Designing a minibinder against an outer membrane beta-barrel protein

The target is an outer membrane protein beta-barrel domain-containing protein from Steroidobacteraceae.

Target sequence: MLLLACGLFPARVATAAQSHWSVELLVGEAYNARSTTRIEQGALGRLSTSGDYETRGLEAPFHYAWRISRWQGNSAWELQLLHHKLYLKNPPDGVDSLSVSHGFNIVSFNRAWESGGWRFRAGVGPVVTHAEANIAGTAYDGPYELAGAAVLVGVGHRLDLGPHFYLLGEVSASLGWIDAHPRGDPDLEIGIRNPALHAELGAGYRF

Starting binder sequence: NEDESDVNAFKMFELMMKAQQKMEDAEGEEDAGRREMELMLLFMEAMLAMASSGGDNAEILRAYLEKLN

This is the structural model for those sequences.
């Protein structure tokens, strides 16, 4: 009797420490700071420029994020996909266009903290890209590839609309760096360093 | 109970992954935008349906997973 009760109490207390999952969907926009863009094409050489990118977050394909979180008290582990996108505004001579529009996807594993409806997170993970370029009249495109890595931090606020459903607003900063190899020329390499700020609004469900 | 909640959270994660794959299979910007809009609305509808049911998620999630097929 006593041993059975003791064994059950610790397990019940641990379970009652209020663990839960949540899922979230956010949409928004990003600001990209200028940083290095490098284009190499075999023996033709290397072109390096200060890339000025826009995201066009509210135009298709949209800028969005998915998140799944396991909360234990006021902290969580998270898996997030941030569908970031880049359109180069200042292509250098010889480059007709460059974009990463079907994804500069930051797949991050995050640690998050919550206090009084405020949320903070930090994460790191791979970047999966779909790059598109037109160089000297020749088009190069895709595929999706694991091209690099990123780190991110964020701060946001949750607004509960019931016991499960809530709204979210957040701002995050990311630094990504990739080397992409679009189809069409095995010697083509596109390197991008991308410091960005993201502003997102969305909703979530607490299980 | 906690086990049922875990299962339903994983079903929602499955919904997220299937939606992501469908968005990545799009051909061109217009098709991508249409798929993204439809799938985001589907995801929001699922969350709201679950919230309206007071957390009775199993049948709701099964129905939404079927809509993706």

All structures and binding effects described here are predicted by computation, not measured at the bench.

1. The first design makes the change N8→F in helix 1 of the binder, where the asparagine rests against target F207. The result is a large predicted loss. The phenylalanine still meets F207, but binder M12 loses that ring, and binder M40 and F43 lose target L25 and V23, respectively. The bulkier side chain may unsettle the surrounding packing.

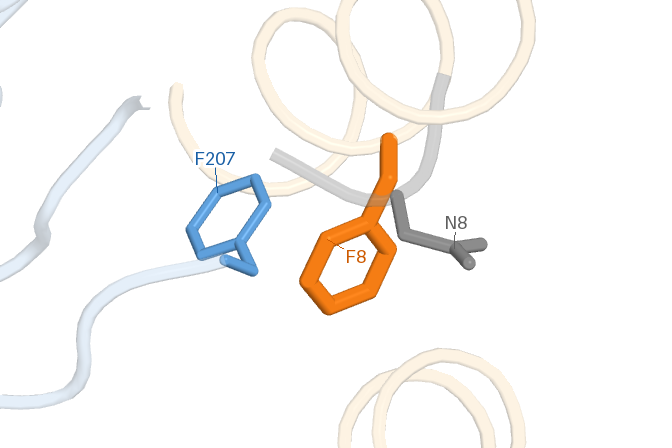
N8→F beside target F207, with the old side chain gray, the new one orange and target residues blue. Dashes in these pictures mark polar contacts in a single prediction; the description keeps to bonds found in a majority of the models.

2. M40→W changes a helix 2 methionine that lies across target L25, V27 and Y64. This design ranks far lower than the starting one. Tryptophan keeps those partners and adds L26, yet binder M12, F43 and M44 each give up some packing. The large, rigid ring probably fits only at the expense of other contacts.

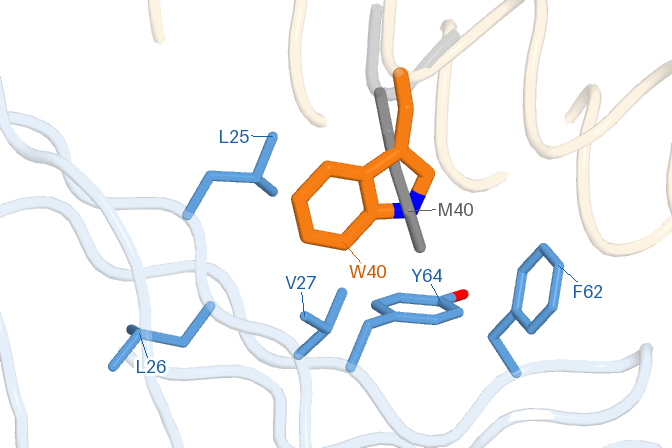
M40→W with target L25, L26, V27, F62 and Y64.

3. E36→L replaces a helix 2 glutamate that sits against target P61, F62 and Y64 and hydrogen-bonds to the F62 backbone. The modelled interaction gets much weaker, and the binder can no longer be placed reliably. A leucine side chain cannot make that hydrogen bond, which may help position the helix.

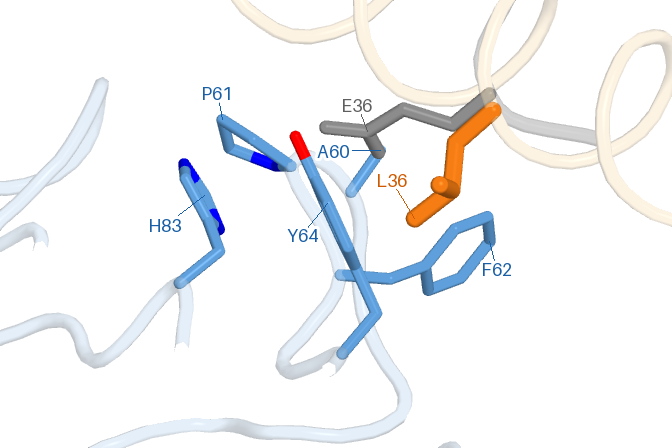
E36→L overlaid on the earlier pose, with target P61, F62 and Y64.

4. M16→P alters a helix 1 residue that contacts target V23 and W66. It comes out far behind in the prediction, with no dependable binding geometry to inspect. Proline lacks the backbone NH that a helix relies on, so it probably distorts the helix as well as removing hydrophobic surface.

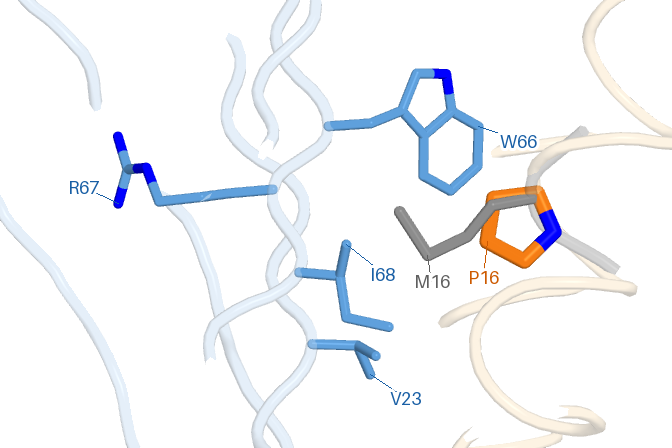
M16→P overlaid on the earlier pose, with target V23, W66 and I68.

5. S5→D/G33→E changes a helix 1 serine that grazes target F207 and a helix 2 glycine that just reaches target A60 and F62. The pair is computed to be strongly unfavorable. The binder's placement becomes uncertain, so contacts offer no explanation, and this design alone cannot assign the loss to either change.

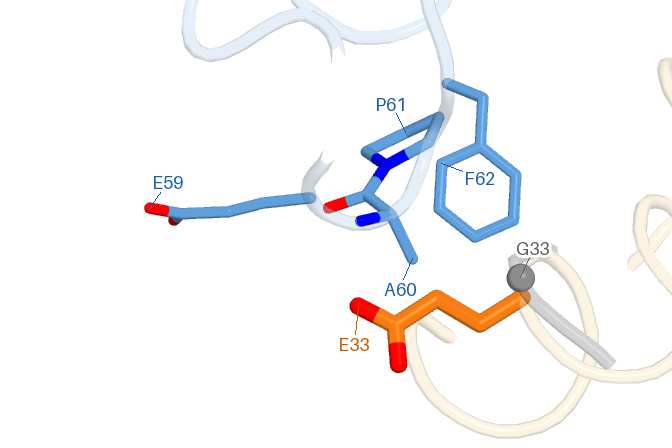
G33→E overlaid on the earlier pose, with target E59, A60, P61 and F62.

6. A9→L/G28→T replaces a helix 1 alanine tucked against target W21 and F207, and a loop glycine that brushes target H102. The predicted loss is large, and no trustworthy pose emerges. Leucine might crowd the aromatic rings, or the loop might need glycine's flexibility; the two possibilities are not separated here.

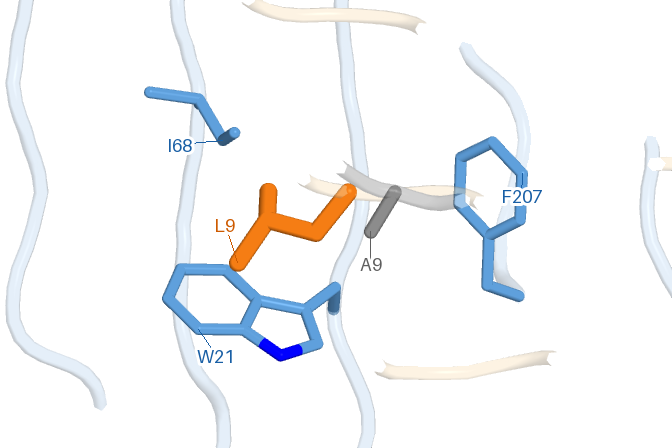
A9→L overlaid on the earlier pose, with target W21, I68 and F207.

7. M37→N changes a helix 2 methionine that leans on target F62. The design ranks much lower. Asparagine still touches F62, so no lost partner explains the drop, but a short polar amide is probably a poorer match for an aromatic ring than methionine is.

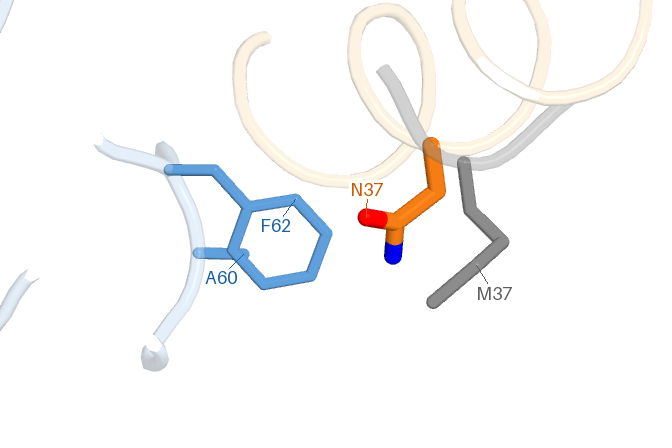
M37→N with target A60 and F62.

8. F10→A replaces a helix 1 phenylalanine that has no consistent contact with the target. The prediction is essentially unchanged, and the starting sequence remains the best design so far. Alanine makes no steady contact either, and although some packing shifts elsewhere, the ring appears dispensable in this setting.

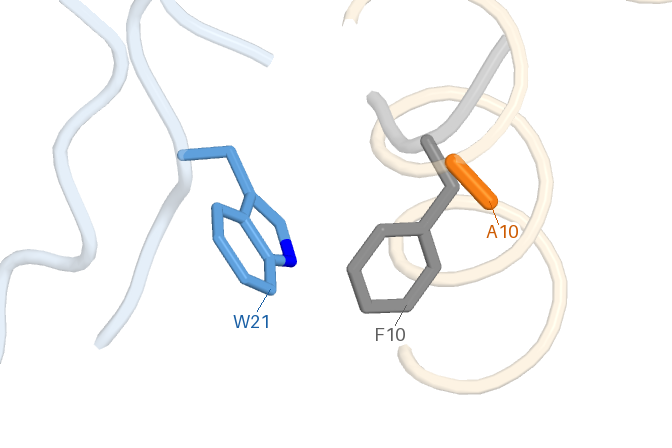
F10→A with target W21.

9. E29→D/M50→Q changes a loop glutamate lying against target P61 and a helix 2 methionine lying against target Y205 and F207. The modelled interaction becomes far weaker. The shorter aspartate loses P61, while glutamine keeps Y205 and hydrogen-bonds to it but leaves F207. Either loss of packing could matter, and the new bond apparently does not compensate.

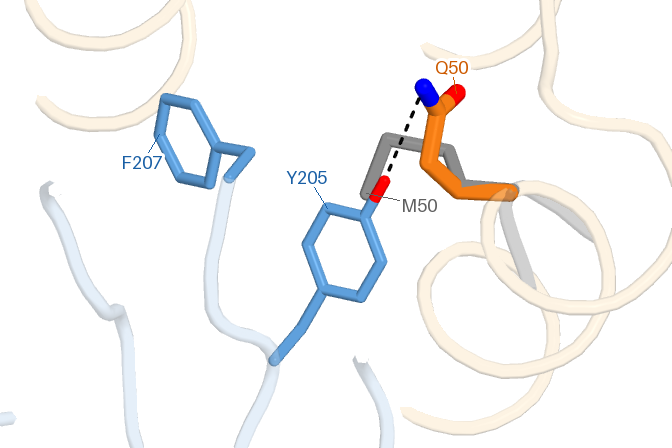
M50→Q with target Y205 and F207.

10. E36→Q/M40→L combines changes in helix 2, where E36 contacts target P61, F62 and Y64, and M40 contacts target L25, V27 and Y64. This is a predicted gain, and the pair is carried forward in the best design so far. Glutamine keeps P61, F62 and the backbone hydrogen bond that leucine could not supply at position 36. L40 rests on target L25, while binder Q20 gains packing against target W66, and binder E27 meets target P61 and hydrogen-bonds to H83. A neutral amide and a compact hydrophobic residue may let the binder seat better, though neither change can be credited alone.

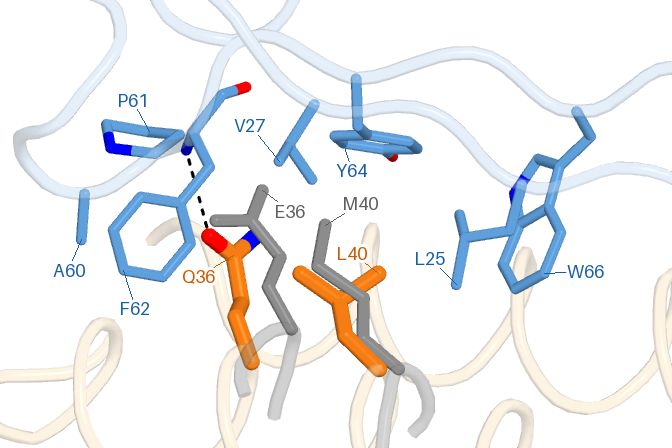
E36→Q/M40→L with target L25, V27, P61, F62, Y64 and W66.

11. Q20→M replaces a helix 1 glutamine that hydrogen-bonds to target Y64 and W66 and lies against both rings and L81. It ranks about level with the best design so far and is not kept. Methionine retains packing with W66 and L81, and binder F13 picks up target W21 and V23. Hydrophobic contact may offset the missing hydrogen bonds.

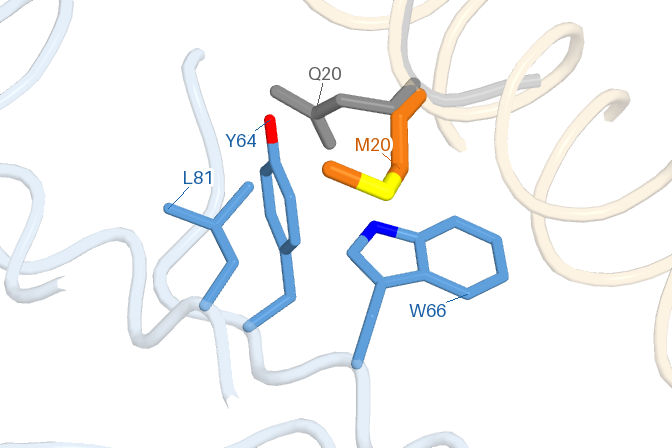
Q20→M with target Y64, W66 and L81.

12. S5→D, now on its own, changes the serine that grazes target F207. It comes out ahead in the prediction and joins E36→Q/M40→L in the best design so far. Aspartate makes fuller contact with F207, and its negative charge may also stabilize the start of helix 1. This points to G33→E as the likely problem in design 5, although the background sequence differs.

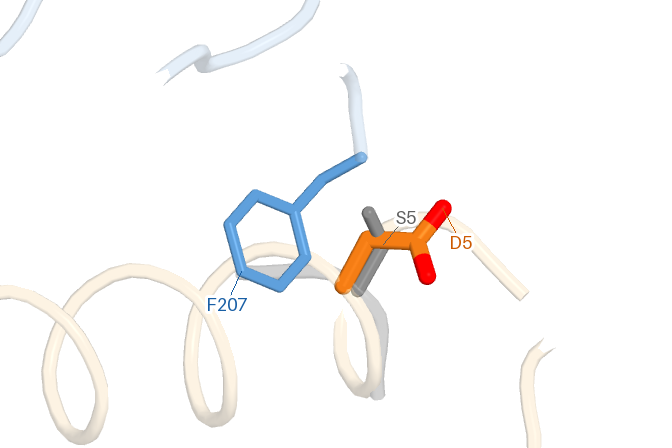
S5→D with target F207.

13. N8→T/F13→L changes two helix 1 residues, N8 against target F207 and F13 against target I68 and L79. The combination is computed to be unfavorable relative to design 12. Threonine keeps F207, while leucine keeps I68 and trades L79 for W66. Binder D6 loses its salt bridge to target R70, and binder M12 and A19 lose packing. Helix 1 may sit less well despite new contacts from binder E24 and E27, and either change could be responsible.

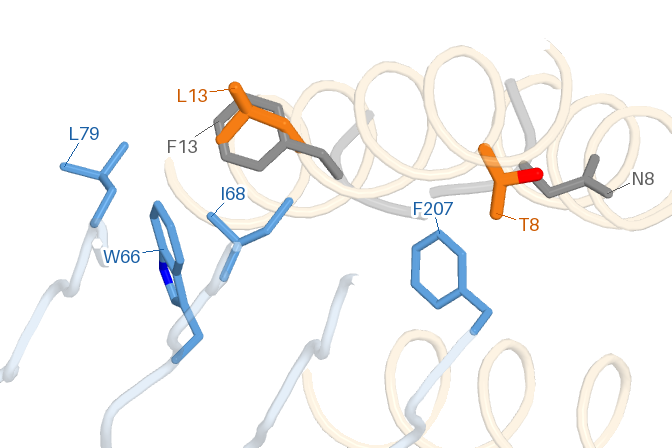
N8→T/F13→L with target W66, I68, L79 and F207.

14. M50→F/A51→K changes neighbors in helix 2: the methionine against target Y205 and F207, and an alanine that skims target F165 and Y205. The design falls far behind in the prediction. Phenylalanine keeps both aromatic partners and adds a backbone hydrogen bond to Y205, while lysine only brushes Y205. Binder N57 loses its hydrogen bond to that tyrosine and binder F43 loses target V23, suggesting that the added bulk or charge disturbs the fit.

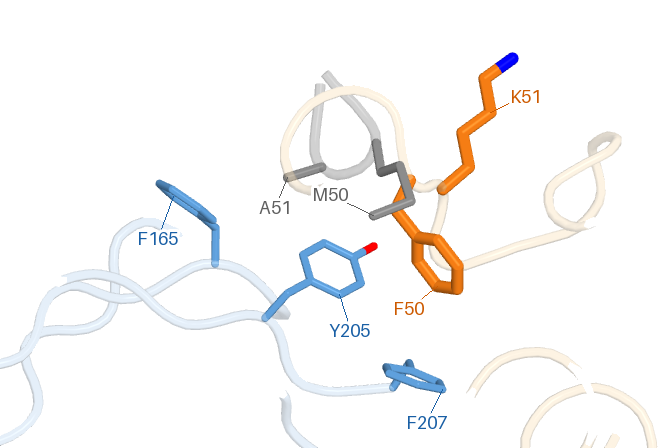
M50→F/A51→K with target F165, Y205 and F207.

15. F43→N replaces the helix 2 ring that spans target V23, L25 and W66. A large predicted loss follows. Asparagine reaches only W66, and nearby binder M47 gains target V23 but loses F165 and A203. A small polar side chain probably cannot cover this hydrophobic stretch of the strands.

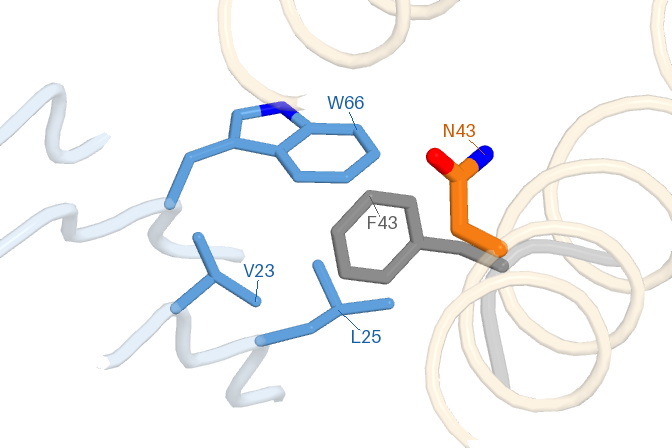
F43→N with target V23, L25 and W66.

16. A51→R changes only the alanine that skims target F165 and Y205. The modelled interaction is much weaker than in the best design so far. Arginine makes little contact beyond grazing Y205, and although some new packing appears elsewhere, binder D6 loses its salt bridge and binder M12 and Q20 lose packing. A long, positively charged residue seems poorly suited here, which may also bear on the lysine in design 14.

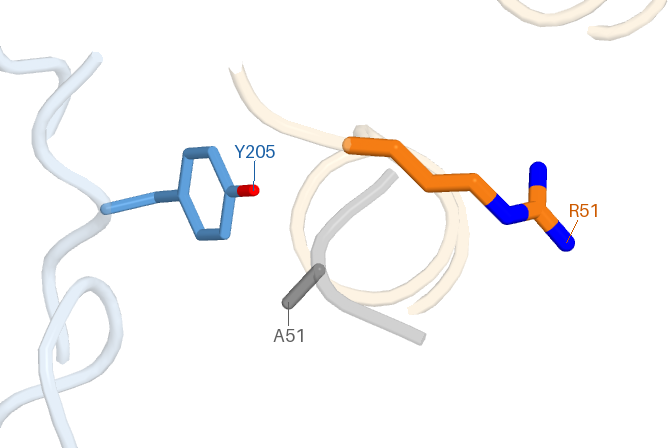
A51→R beside target Y205, with the earlier binder overlaid on the new pose.

The best design overall is design 12, which carries S5→D/E36→Q/M40→L and ranks far higher than the start, with a confidently predicted interface.

Final binder sequence: NEDEDDVNAFKMFELMMKAQQKMEDAEGEEDAGRRQMELLLLFMEAMLAMASSGGDNAEILRAYLEKLN

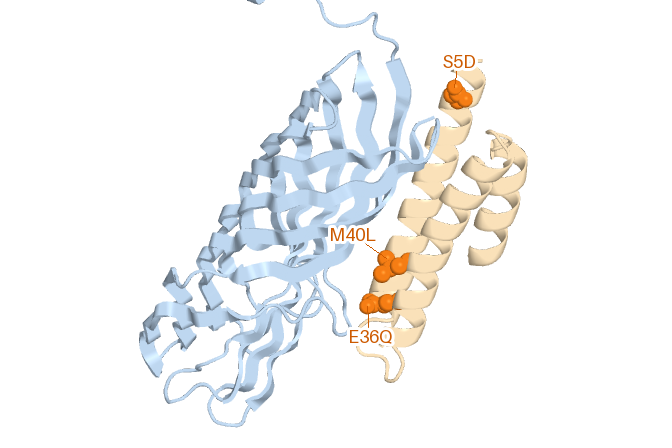
The final complex, with the target pale blue, the binder pale orange and the side chains changed by S5→D/E36→Q/M40→L as orange spheres.

The predictions favor a binder that lays a closely fitted hydrophobic face across the target's strands. In helix 1, A9, M12, F13 and M16 cover target W21, V23, W66, I68, L79 and F207. In helix 2, M37 meets target F62, L40 and F43 cover target L25 and W66, and M44, M47, L48 and M50 extend over target F165, A203 and Y205. Positions 37 and 43 appear to need substantial nonpolar side chains, while position 40 accommodates leucine or methionine much better than tryptophan.

Around that face, the predictions favor aspartate at binder position 5 and a side chain at 36 that can hydrogen-bond to the target F62 backbone, with glutamine doing well alongside L40. The best design also retains the salt bridge from binder D6 to target R70, and binder position 20 accepts either glutamine or methionine. The changes to avoid are proline within helix 1, large aromatic rings at 8 or 40, asparagine at 37 or 43, a long positive residue at 51 and probably glutamate at 33. An added local contact is no guarantee of a predicted gain when packing is lost elsewhere.